# Mutating a minibinder against a guanylate cyclase domain-containing protein

The target is a guanylate cyclase domain-containing protein from Pseudomonadota.

Target sequence: MASEHIERKLAAILAGDIAGYSRLSGADEEGTMRRLRALRAELIGPAIEVYRGRIVKTTGDGILVEFVSVVDAVRCSIEVQRGLAVRNADFVPEKRIEFRIGIHLGT

Starting binder sequence: MSAEEQSLEGIKELKEEAEKFKDIMGRVNIGLILATLFRSMAEAGLSVSEEDFNDIMEFVREGYEKYGKEKENRRVRRRMIRAWELIKELQ

The predicted pose of the binder on its target:
């Protein structure tokens, strides 16, 4: 039976992680963690907030975010990738942080 | 807007954004987002067209051919090929 509470239905889940995290961390663990914290605070977190995402889970190099709108999840992912490209411009390819993002529909 | 309509709009926006990237990794990273969304639409039972899939694969192929054959591009390219193989199995 339907409950008195109306639960928001998830439209999309954004899952992201750092490509090559072990390699970057192995070369400079503290520096990699510092860069990741800055990315979370300055790019990823703000983008999630602008597009009304809700962080469900974080790990050392990964994040899981829920959205009620697929388009918002898409737009968030675009902003994150664009901002990361700008920040990576000053690094040689081997030192760049690359973020792998997938978007999955809710049911 | 329905989840299907939002998903189709999301694909359109991702394709448009990918065309703006000059960097192969940027284009491939957007292409991977496209592939995961497209696969998830198929798993949810939404209609997916071979034309849309071919557009995505052509986009990734063009980016790879235009911007080179660096190691990280090879790994991402292989993931896109595997996503295509899985999607083909759903047809």
């Amino acid at each position: 039976m339907a409950s008195e509470h109306i639960e928001r239905k998830l439209a999309a889940i954004l899952a992201g992680d750092i490509a090559g995290y072990s390699r970057l961390s192995g070369a400079d663990e503290e520096g990699t963690m510092r860069r990741l914290r800055a990315l979370r605070a300055e790019l990823i977190g703000p983008a999630i907030e602008v597009y009304r995402g809700r962080i469900v889970k974080t790990t050392g190099d990964g994040i899981l975010v829920e959205f009620v709108s697929v388009v918002d999840a898409v737009r968030c992912s675009i902003e994150v990738q664009r901002g990361l490209a700008v920040r990576n411009a000053d690094f040689v390819p081997e030192k760049r942080i690359e973020f792998r993002i997938g978007i999955h529909l809710g049911t | 807007m329905s989840a299907e309509e939002q998903s189709l709009e999301g694909i359109k926006e991702l394709k448009e954004e990918a065309e703006k990237f000059k960097d192969i990794m940027g284009r491939v990273n957007i292409g991977l987002i496209l592939a995961t969304l497209f696969r998830s639409m198929a798993e949810a039972g939404l209609s997916v067209s071979e034309e849309d899939f071919n557009d995505i694969m052509e986009f990734v192929r063009e980016g790879y051919e235009k911007y080179g054959k660096e190691k990280e591009n090879r790994r991402v390219r292989r993931r896109m090929i595997r996503a295509w193989e899985l999607i083909k199995e759903l047809q």

Each variant's structure and change in binding are computed predictions, not measurements.

## 1. S7I/I30D

The predicted binding call for S7I/I30D is a large loss. In the starting design, our baseline, S7 only grazes target V70 and L105, while I30 rests against target Q81. The variant cannot be placed confidently on the target. Burying a charged aspartate may be costly, but the two mutations' effects cannot be separated.

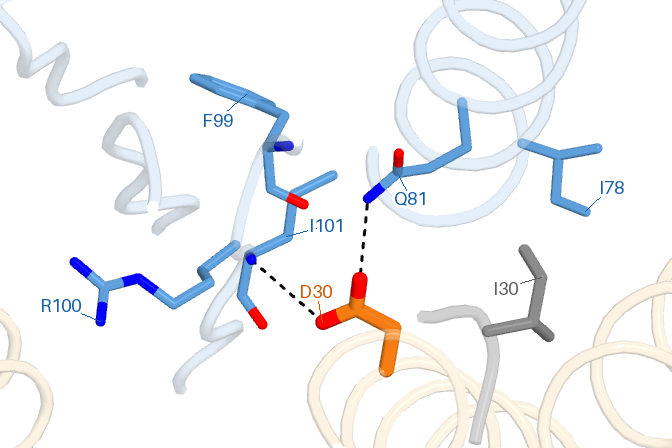
I30D, with the old side chain gray, the new one orange, and target residues including I78, Q81 and I101 blue. Dashes in these pictures mark polar contacts in a single prediction; the discussion ignores those that don't recur across predictions.

## 2. E13R

E13R: a far worse binder, by prediction. On binder helix 1, E13 forms a salt bridge with target R75. Arginine yields no reliable pose, plausibly because it removes that bridge and sets two positive charges together.

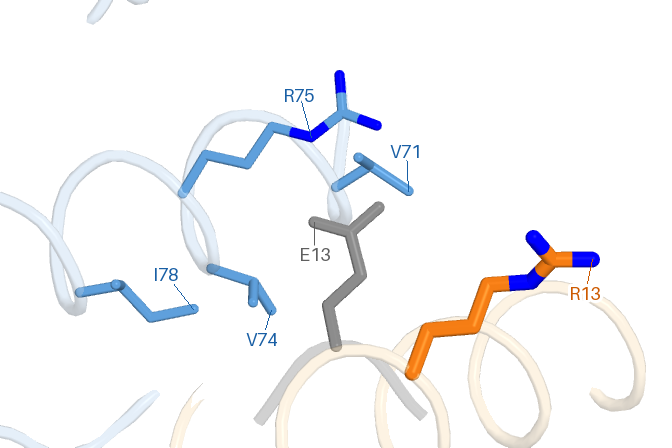
E13R overlaid on the baseline pose, beside target V71, V74, R75 and I78.

## 3. N29K

N29K seems to diminish predicted affinity sharply. On binder helix 2, N29 touches target Q81 and hydrogen-bonds to target E98. Lysine could in principle pair with that glutamate, yet no convincing complex emerges, so it may be too long for the site.

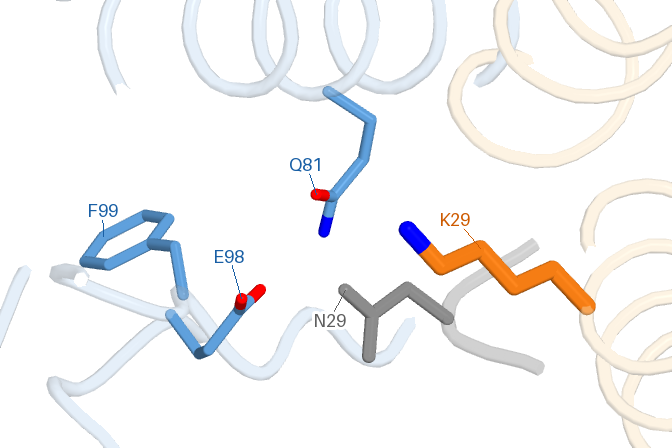
N29K overlaid on the baseline pose, near target Q81, E98 and F99.

## 4. Q6Y/M25K

The Q6Y/M25K change seems to hurt modelled binding badly. Binder Q6 nestles against target S69, V70 and V71, hydrogen-bonding to S69 and the V70 backbone, while binder M25 lies against target E98. The variant's placement is uncertain. A bulky tyrosine may be unable to reproduce the amide's bonds, though M25K could also contribute.

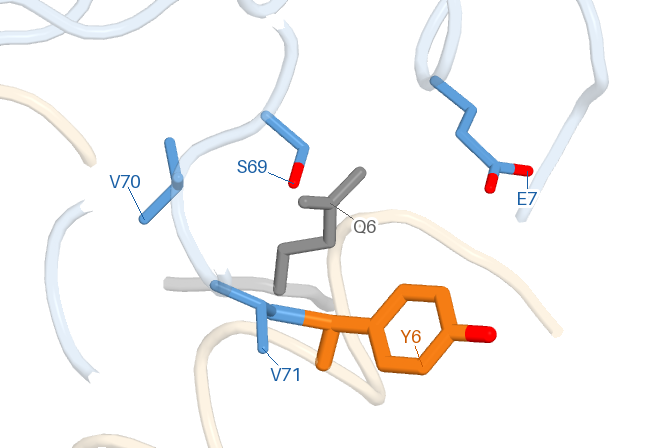
Q6Y with target E7, S69, V70 and V71.

## 5. Q6E

Compared with the baseline, the binder carrying Q6E shows a large loss of predicted affinity. The pose shifts, and E6 merely brushes target S69 and V71, making neither of Q6's hydrogen bonds. Glutamate has glutamine's shape but adds a charge and lacks its hydrogen-bond donor, which suggests that the neutral amide matters.

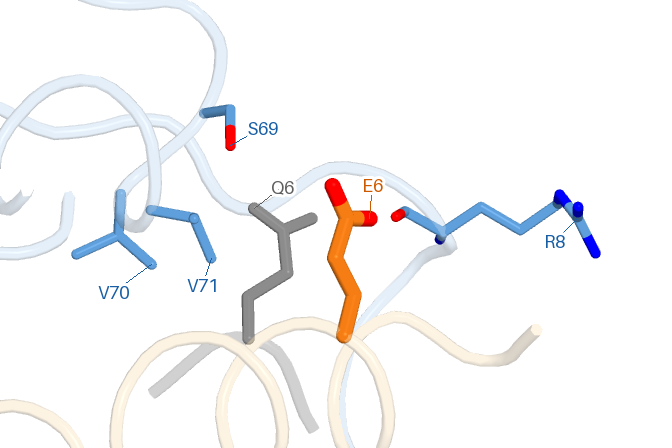
Q6E with target R8, S69, V70 and V71.

## 6. F21D/S40L

For F21D/S40L, the computed binding call is a heavy loss. Binder F21 leans on target Q81, and binder S40 sits against target H104 and L105, hydrogen-bonding to the L105 backbone. The variant has no dependable pose. Losing either the aromatic surface or the small hydroxyl side chain could be responsible.

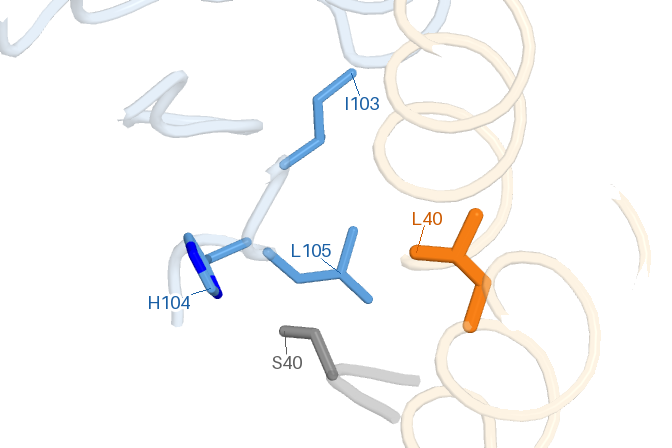
S40L overlaid on the baseline pose, beside target I103, H104 and L105.

## 7. M1W/I30Q

M1W/I30Q: a much weaker binder in the prediction. Binder M1 hardly reaches target V71, whereas binder I30 contacts target Q81, and the new complex is too uncertain to interpret. Both variants with a polar residue at position 30 fare poorly, hinting at a hydrophobic preference, but each carries a second mutation.

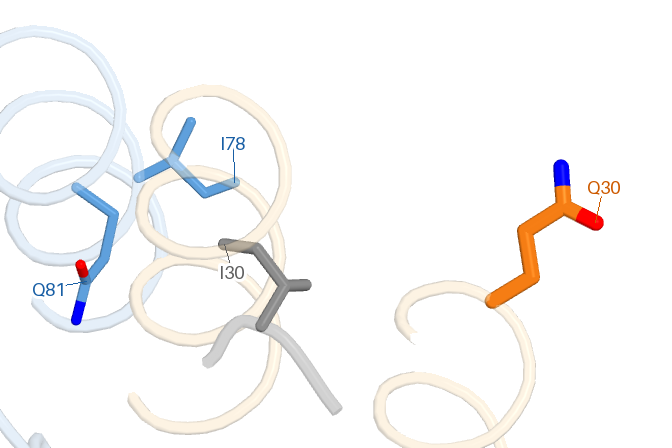
I30Q overlaid on the baseline pose, near target I78 and Q81.

## 8. E17K

E17K appears to cut computed affinity severely. Binder E17 lies against target I78 and forms a salt bridge with target R82. With lysine, no trustworthy pose is found. The reversal presumably breaks the bridge and adds repulsion where binder K20 already sits close to that arginine.

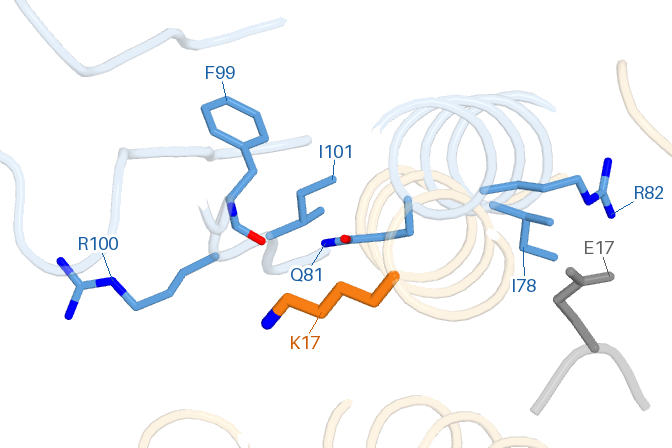
E17K overlaid on the baseline pose, with target residues including I78, Q81 and R82.

## 9. L14V

The L14V change is predicted to hurt a great deal. Binder L14 spans target V74 and I78, but the shorter valine reaches only V74. Binder F21 gains contact with target R82, yet Q6 loses target V71 and L37 loses its backbone hydrogen bond to target I103. Leucine's reach may help seat both binder helices.

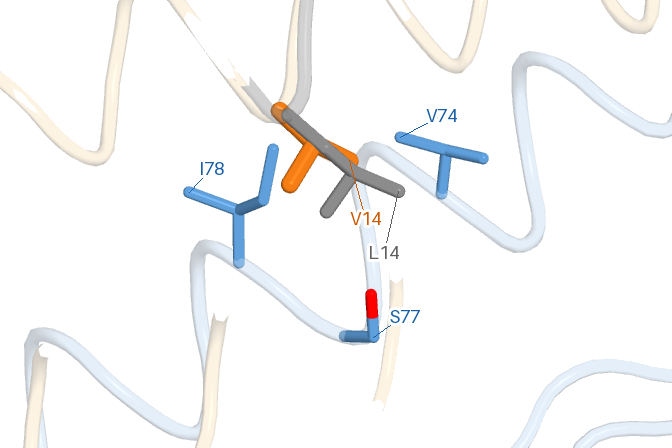
L14V with target V74, S77 and I78.

## 10. A3I/E19K

Relative to the baseline, the binder carrying A3I/E19K shows a large gain in predicted affinity. Where binder A3 only skims target V70, I3 packs against target L10, V70 and L105. Binder E17 adds packing against target R82, while binder M41 loses target L105.

Position 19 has no steady target contact before or after, so better coverage of the hydrophobic patch is the likelier explanation, although neither mutation is tested alone. Both carry forward into the new baseline.

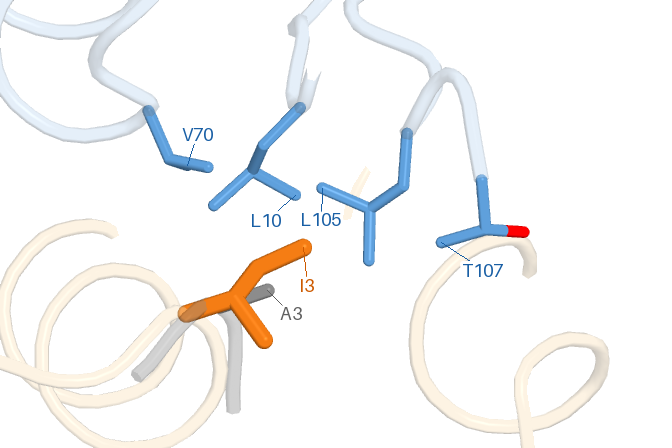
A3I with target L10, V70, L105 and T107.

## 11. E17L/M25H

The modelled binding call for E17L/M25H is a large loss. Binder L17 still touches target I78 but gives up the packing and salt bridge with target R82. Binder H25 contacts target E98 as methionine does, and binder K20 no longer sits near target R82. Together with E17K, this points to the missing bridge, without excluding an effect of M25H.

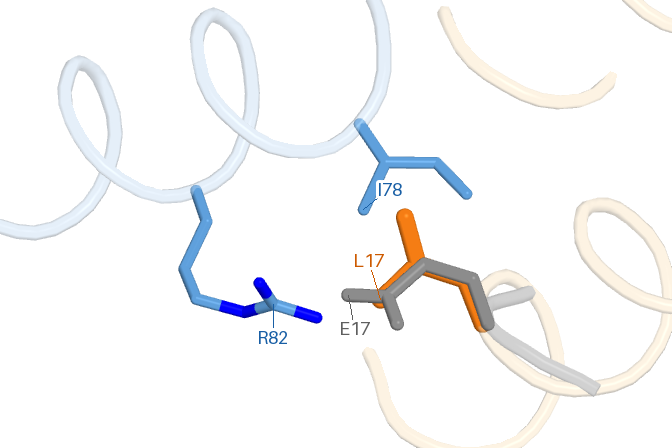
E17L with target I78 and R82.

## 12. E13D

E13D: predicted to be a far poorer binder. Aspartate keeps the charge that E13 presents to target R75, yet the variant cannot be positioned reliably. Being one methylene shorter, it may fail to bring its carboxylate within reach. Charge alone appears insufficient here.

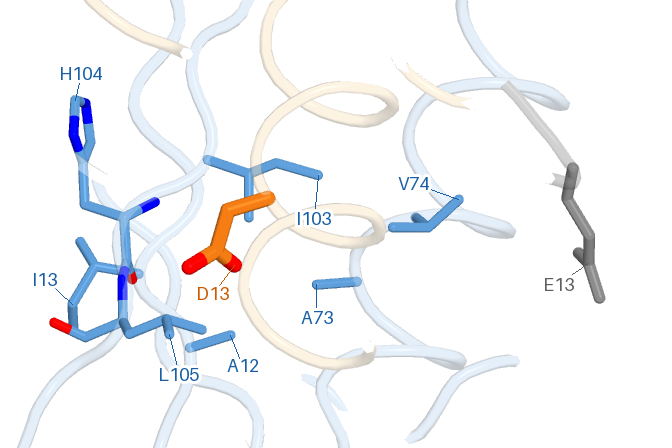
E13D overlaid on the baseline pose, with target residues including A73, V74 and I103.

## 13. L37A

L37A seems to lower expected affinity greatly. Binder L37 rests on target L105 and shares a backbone hydrogen bond with target I103, whereas alanine simply touches I103. Binder I3 also loses target V70 and L105, and Q6 loses its bond to the target V70 backbone.

New contacts from binder N29 to target Q81 and binder I33 to target S77 do not compensate. Alanine has the same backbone groups, so leucine's bulk probably helps hold them in bonding position.

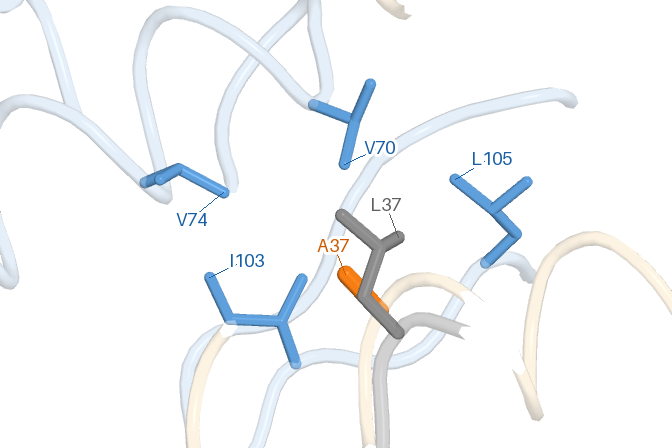
L37A with target V70, V74, I103 and L105.

## 14. E13G

The E13G change seems to do major harm to predicted binding. Glycine has no side chain to meet target R75 and may also loosen the helix, and no credible pose results. Arginine, aspartate and glycine all fare badly here, suggesting that glutamate's charge and length both matter.

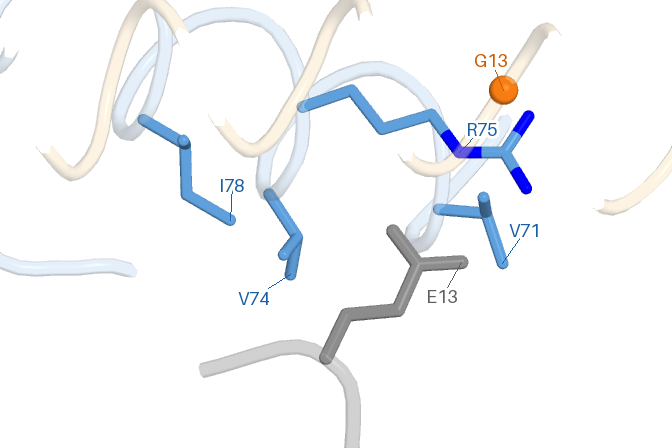
E13G overlaid on the baseline pose, beside target V71, V74, R75 and I78.

## 15. E70N

Against the baseline, the binder carrying E70N shows a gain in computed affinity. This binder loop position makes no steady target contact with either side chain. Elsewhere, binder I33 gains target S77 and binder I3 loses target L105, which does not clearly explain the gain. E70N joins the baseline.

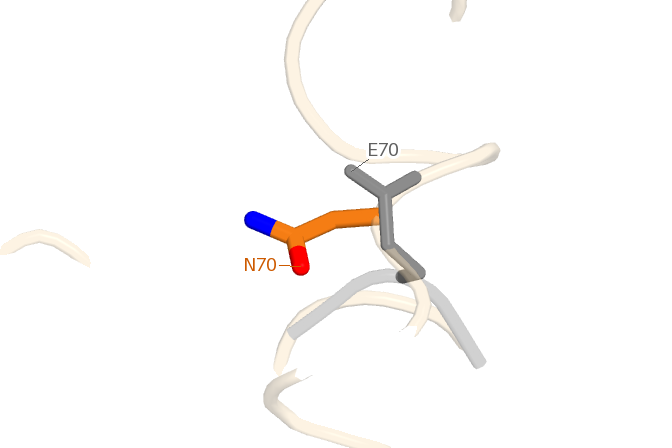
E70N, with the previous binder overlaid on the new pose and no target residue close enough to draw.

## 16. I3F/I33S

The predicted binding call for I3F/I33S is a loss. Binder F3 keeps target L10 and V70 and adds A11 and L105. Binder S33 still touches target I103 but trades packing against S77 and I101 for a hydrogen bond to the I101 backbone.

Binder N29 switches its hydrogen bond from target E98 to the F99 backbone, and the binder's own R75 forms a salt bridge with target E98. Lost hydrophobic packing at position 33 may outweigh the additions, though neither mutation is isolated. The baseline stands.

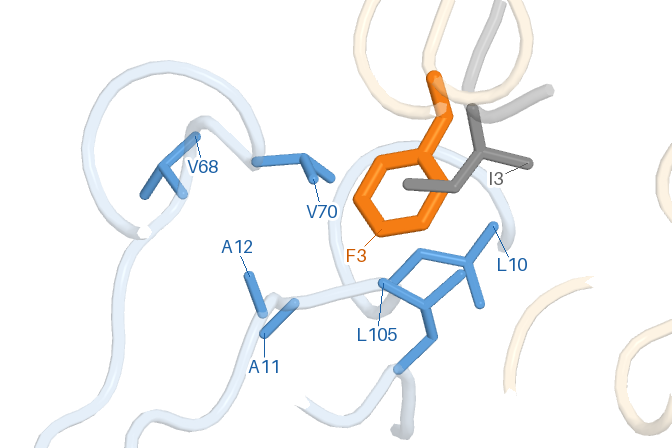
I3F with target residues including L10, A11, V70 and L105.

## What the target wants from a binder

The best design carries A3I/E19K/E70N and is predicted to bind far better than the start.

Final binder sequence: MSIEEQSLEGIKELKEEAKKFKDIMGRVNIGLILATLFRSMAEAGLSVSEEDFNDIMEFVREGYEKYGKNKENRRVRRRMIRAWELIKELQ

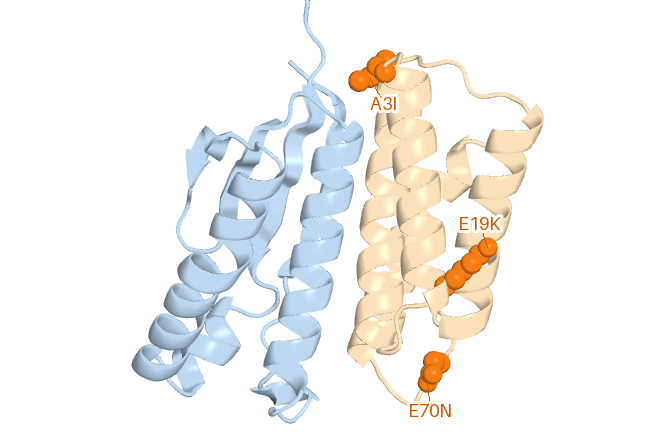
The final complex, with the target pale blue, the binder pale orange and side chains that differ from the start as orange spheres.

On binder helix 1, the predictions favor a neutral amide at Q6 for the target V70 backbone, a full-length leucine at 14 across target V74 and I78, and glutamates at 13 and 17 for target R75 and R82. Isoleucine at 3, introduced alongside K19, appears to suit the patch around target L10 and V70.

On binder helix 2, they favor N29 for hydrogen bonding to target E98 and a bulky hydrophobic L37, which joins binder T36 and S40 in bonding to the backbone of the target strand at I103 and L105. Paired mutations more tentatively support hydrophobic I30 and I33, a small polar S40, and aromatic F21 in the preceding loop. Asparagine is favored at binder position 70 for reasons that remain unclear.

The predictions disfavor reversing or removing the charges that face target R75 and R82, and replacing the interface amides with charged residues. Even conservative swaps such as E13D and L14V call for caution, because reach seems to matter as much as chemical class.